# Designing a Minibinder for N(4)-Acetylcytidine Amidohydrolase

The target is N(4)-acetylcytidine amidohydrolase from *Serratia proteamaculans*, or possibly one domain of it.

Target sequence: MSREITFFSRFEQDILAGRKTITIRDASESHFQPGEVLRVSRNEDNVFFCQIEVLSVTPVRLDGLTEQHARQENMSLGELKQVIKEIYPGLDELFVITFAKR

Starting minibinder, 93 residues: MVELEGEKSPRFKMLVEPAETIVKRLGDYMRVRRAILRREGNKWILTLEVEARRKGKRRRYTVSEDVSGDSIYRIARRLRKALQELKEKIERE

The target's site combines the nonpolar side chains of Phe8, Ile87 and Tyr88 with acidic Asp26 and Glu86 and a polar loop running from Asn43 to Asn46. The binder meets it mainly with two helices.

All structures and effects on binding described here are computed, not measured. Each round applies one or more swaps to the incumbent, the best design so far.

## Round 1: Lysine in place of Thr21

Lysine in place of Thr21 is strongly disfavored by the calculation. The threonine, in the binder's first helix, rests against target Glu44. Although lysine could in principle pair with that acid, no reliable complex emerges, perhaps because the longer side chain fits poorly.

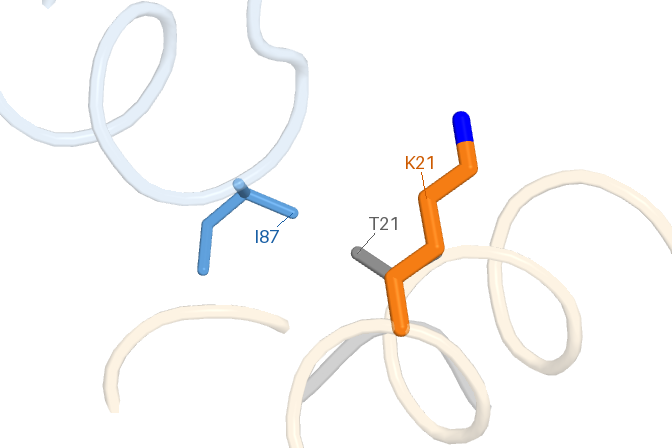
Binder Thr21 (gray) and its lysine replacement (orange) appear with target Ile87 (blue), the old binder overlaid on the new pose. In every panel, a dashed line is a polar contact in that particular model; the discussion ignores those that don't recur across predictions.

## Round 2: Arginine in place of Pro10, isoleucine in place of Pro18, serine in place of Ile22

These first-helix swaps together score slightly above the start, giving a new incumbent. Pro10 only grazes target Gln82, whereas Arg10 lies against target Glu86. Ile18 keeps the contact with target Phe8, and Ser22 adds a hydrogen bond to the backbone of target Glu44.

Removing prolines may also steady the helix. Against this, binder Arg25 loses its salt bridge to target Asp45, and binder Arg80 its bond to the Glu44 backbone. No single swap can take the credit.

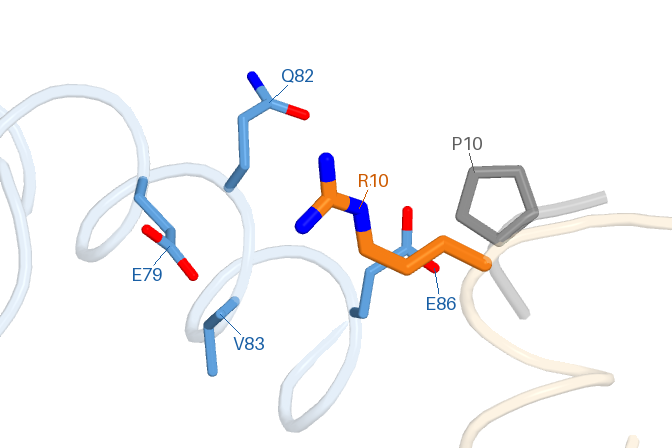
Arginine in place of Pro10 is overlaid with the old binder near target Glu79, Gln82, Val83 and Glu86.

## Round 3: Lysine in place of Arg39

Lysine in place of Arg39 is predicted to be tolerated without gain, so the incumbent stays. Neither side chain at this strand position steadily reaches the target. Elsewhere, the binder's Ser22 hydrogen bond and its Arg80 contact with target Asn46 disappear at no evident cost.

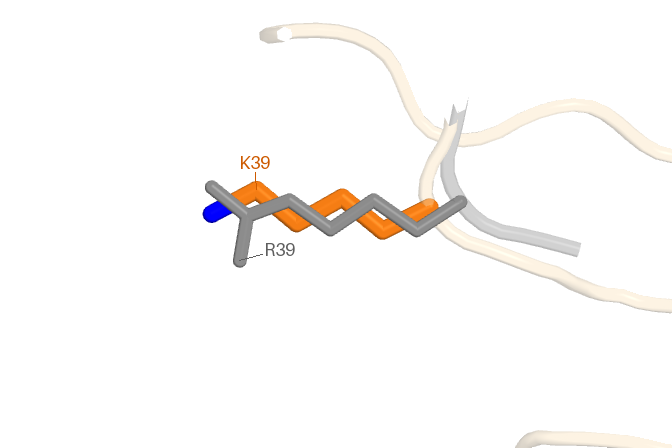
Lysine replaces binder Arg39, with no target residue near enough to draw.

## Round 4: Alanine in place of Ser22, asparagine in place of Lys24, leucine in place of Ile72

The combination scores about level with the incumbent and is not kept. Ala22 still touches target Glu44 but lacks the hydrogen-bonding hydroxyl, and position 24 remains out of steady contact. In the second helix, Leu72 preserves isoleucine's contacts with target Phe8, Glu86 and Ile87. Binder Tyr73 gains a backbone hydrogen bond to target Asn43, possibly offsetting the loss.

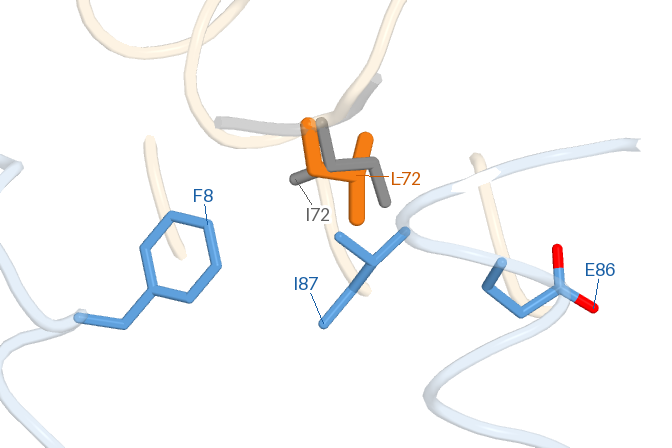
Leucine in place of Ile72 is shown with target Phe8, Glu86 and Ile87.

## Round 5: Serine in place of Arg77

The predicted effect of serine in place of Arg77 is strongly negative. This second-helix arginine only brushes target Asn43, yet the variant cannot be placed on the target with confidence. The contacts do not explain so large a loss.

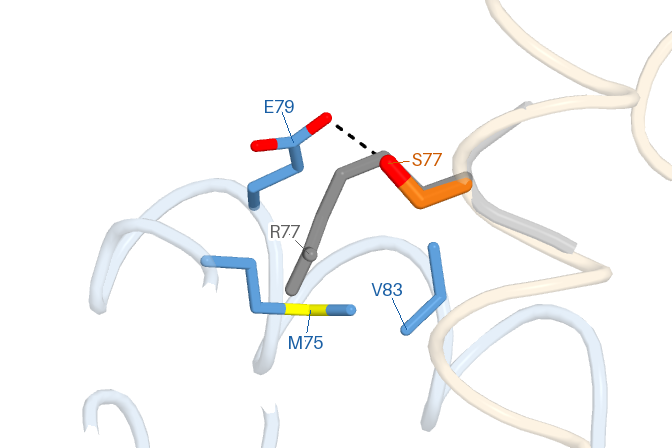
Serine in place of Arg77 appears in overlay with target Met75, Glu79 and Val83.

## Round 6: Alanine in place of Ile18

With alanine in place of Ile18, the design is expected to be a weaker binder and is set aside. Both residues touch target Phe8, but a methyl group presumably covers less of the ring. Contacts with target Glu86 also shift: binder Arg10 gains a salt bridge, while Arg11 loses its hydrogen bond and Met14 its packing.

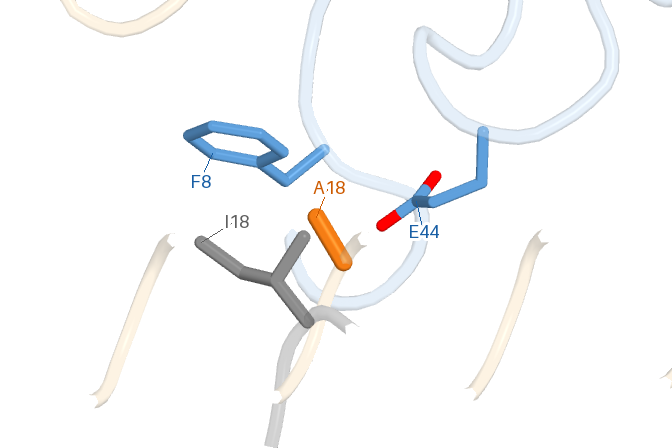
Alanine in place of Ile18 is drawn with target Phe8 and Glu44.

## Round 7: Tyrosine in place of Ile18, tryptophan in place of Ser71, threonine in place of Ala76

This set scores far below the incumbent. Before the swaps, Ile18 meets target Phe8, loop residue Ser71 meets target Tyr88, and Ala76 skims target Phe8 and Asn43. Afterward, no dependable arrangement is found. Every replacement is larger, which suggests crowding without identifying a culprit.

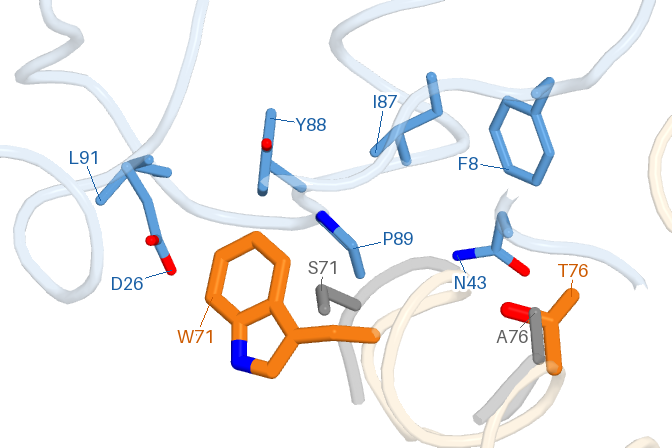
Tryptophan in place of Ser71 and threonine in place of Ala76 appear with target residues including Phe8, Asn43 and Tyr88.

## Round 8: Threonine in place of Ile18, isoleucine in place of Thr21, proline in place of Gly69

The three swaps are predicted to be severely damaging. They put a more polar residue at the contact with target Phe8, remove a hydroxyl beside target Glu44, and restrict a binder loop near target Pro89. Any of these might explain why the binder's placement becomes uncertain.

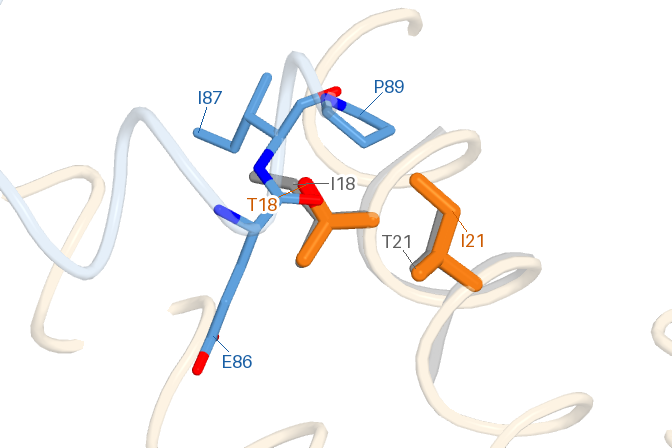
Threonine in place of Ile18 and isoleucine in place of Thr21 appear in overlay with target Glu86, Ile87 and Pro89.

## Round 9: Glycine in place of Tyr73

Glycine in place of Tyr73 is expected to give a much weaker binder. The tyrosine lies against target Phe8, Arg25, Ile87 and Tyr88, and without it no convincing complex forms. Loss of that broad aromatic contact is the likely cause, though glycine may also loosen the second helix.

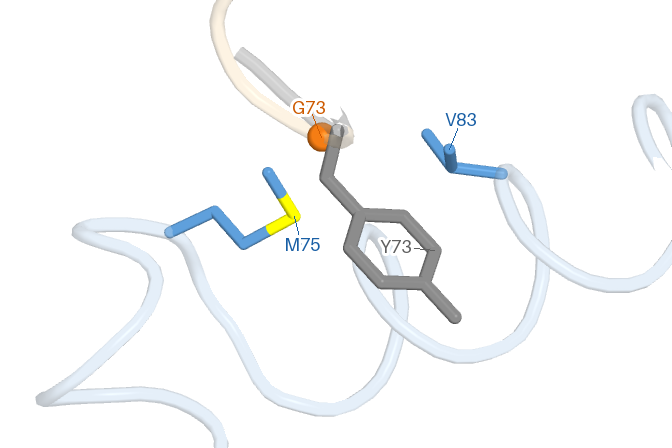
An overlay shows glycine in place of Tyr73 with target Met75 and Val83.

## Round 10: Isoleucine in place of Ser22

Isoleucine in place of Ser22 is heavily disfavored by the calculation. It removes the hydroxyl that bonds to the backbone of target Glu44, and the binding geometry becomes unreliable. That bond alone is an unlikely explanation, since alanine is tolerated in round 4. The starting design even carries isoleucine here, so its bulk may be troublesome only alongside Arg10 and Ile18.

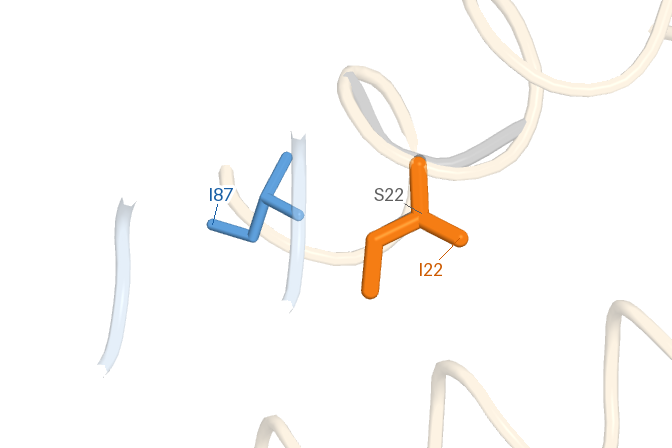
An overlay shows isoleucine in place of Ser22 with target Ile87.

## Round 11: Lysine in place of Arg10, tyrosine in place of Arg11, histidine in place of Tyr73

The predicted effect of this trio is large and negative. In the incumbent, Arg10 touches target Glu86, Arg11 bonds to that residue's backbone, and Tyr73 covers the patch around target Phe8. The variant has no trustworthy docking. Altering the arginines, or using a smaller, more polar ring, could be responsible.

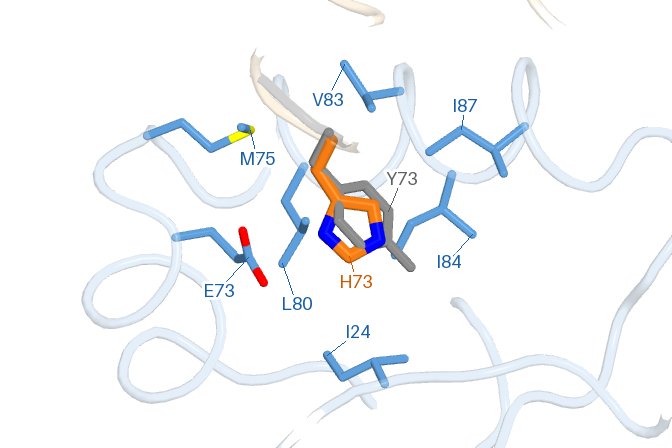
Histidine in place of Tyr73 appears in overlay with target residues including Ile24, Met75, Val83 and Ile87.

## Round 12: Glycine in place of Ala76

Glycine in place of Ala76 is predicted to be highly advantageous and joins the incumbent. Alanine lightly touches target Phe8 and Asn43, whereas glycine grazes only Asn43, and binder Tyr73 gains a backbone hydrogen bond to that asparagine.

Glycine usually costs helix stability, but losing the methyl may let the second helix settle closer to the target. The same bond appears without net gain in round 4, so it is probably only part of the reason.

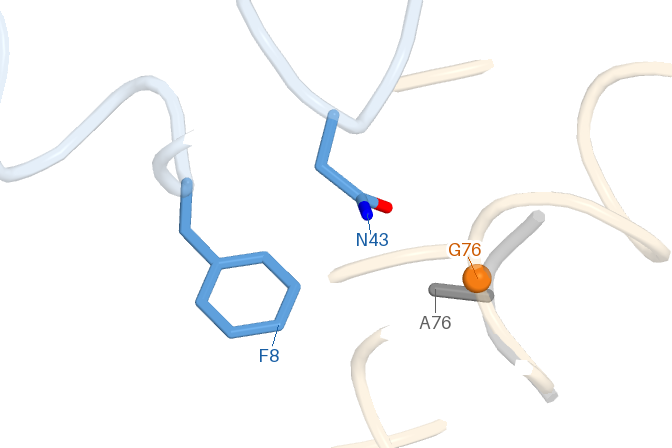
Glycine in place of Ala76 is shown with target Phe8 and Asn43.

## Round 13: Serine in place of Gly27, phenylalanine in place of Leu83, valine in place of Ile90

These swaps are slightly favored by the calculation, and all are carried forward. Position 27 lies in a loop and the others in the second helix. None makes lasting contact with the target before or after, so the interface offers no explanation.

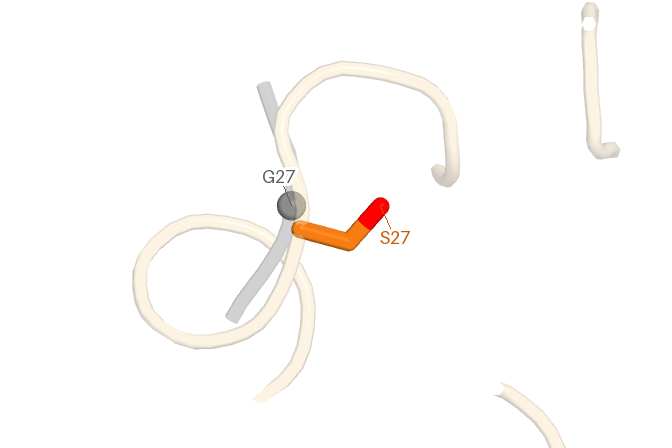
Serine replaces binder Gly27, with no target residue within drawing range.

## Round 14: Histidine in place of Arg11, leucine in place of Arg25, methionine in place of Asp70

This variant scores far below the incumbent. Binder Arg11 engages target Glu86 and Pro89, binder Arg25 lies against target Arg42 and Asp45, and loop residue Asp70 skims target Ile87 and Pro89. Leucine removes a like-charge pairing with Arg42, yet no credible complex results. Lost arginine contacts may outweigh that relief, but the swaps cannot be separated.

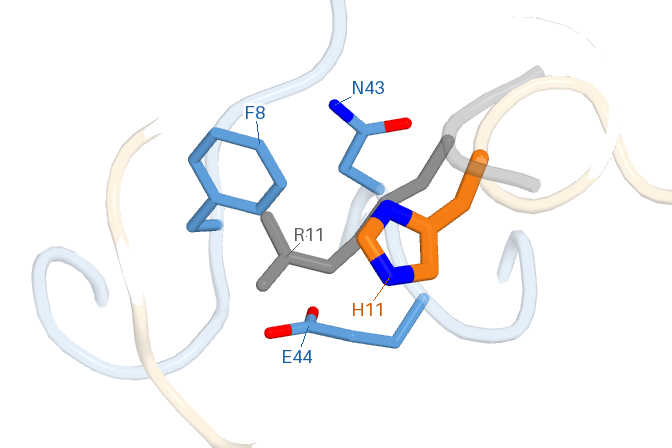
Histidine in place of Arg11 appears in overlay with target Phe8, Asn43 and Glu44.

## Round 15: Tyrosine in place of Arg10, tryptophan in place of Tyr73, threonine in place of Arg80

The predicted effect is negative, and the incumbent stands. Tyr10 retains contact with target Gln82 and Glu86. Trp73 additionally reaches target Phe7, and trades a hydrogen bond with target Arg25 for one with Tyr88. Thr80 gains a bond to the backbone of target Glu44 but loses Asn46, which binder Arg77 picks up.

These contacts do not readily explain the decline. Removing two positive charges near acidic target residues may contribute.

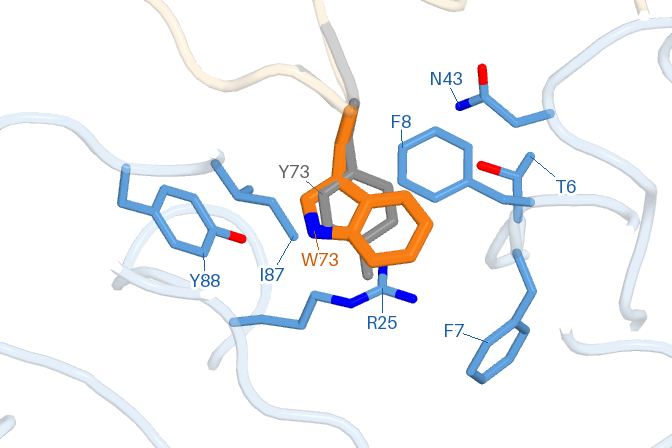
Tryptophan in place of Tyr73 is drawn with target residues including Phe7, Phe8, Arg25 and Tyr88.

## The resulting design

The best design comes from round 13 and is expected to be a much stronger binder than the start. It carries Arg10, Ile18, Ser22, Ser27, Gly76, Phe83 and Val90.

Final sequence: MVELEGEKSRRFKMLVEIAETSVKRLSDYMRVRRAILRREGNKWILTLEVEARRKGKRRRYTVSEDVSGDSIYRIGRRLRKAFQELKEKVERE

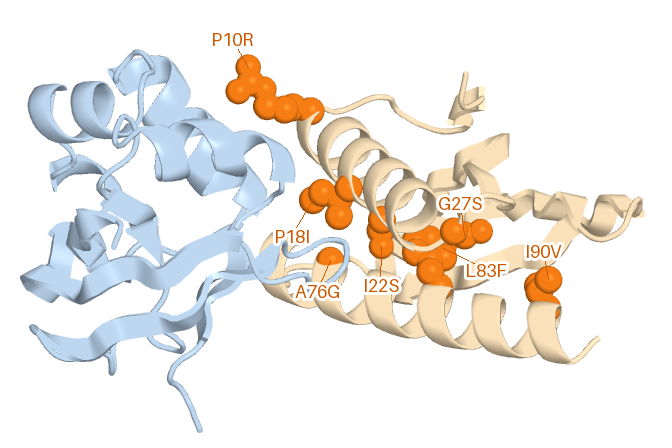
The whole complex shows the target in pale blue, the binder in pale orange and the changed side chains as orange spheres.

## What this target wants from a binder

The predictions favor covering target Phe8 with the binder's aliphatic Ile18 and Ile72 and aromatic Tyr73, the latter two also reaching target Ile87. Leucine appears acceptable at 72. Toward the target's Asn43–Asn46 loop, they favor glycine at 76, the clearest single gain, along with threonine at 21 and a small residue at 22.

Arginines complete the modelled interface: binder positions 10 and 11 meet target Glu86, 80 meets the polar loop, and 74, never varied, pairs with target Asp26. Binder Arg77 is favored over serine despite its slight contact.

The calculations argue against stripping the side chains at 18 or 73, placing lysine at 21, or restoring isoleucine at 22 alongside Arg10 and Ile18. Added bulk at 18, 71 and 76, and replacement of the arginines at 10, 11, 25 and 80, are also disfavored, though that evidence comes only from combined swaps.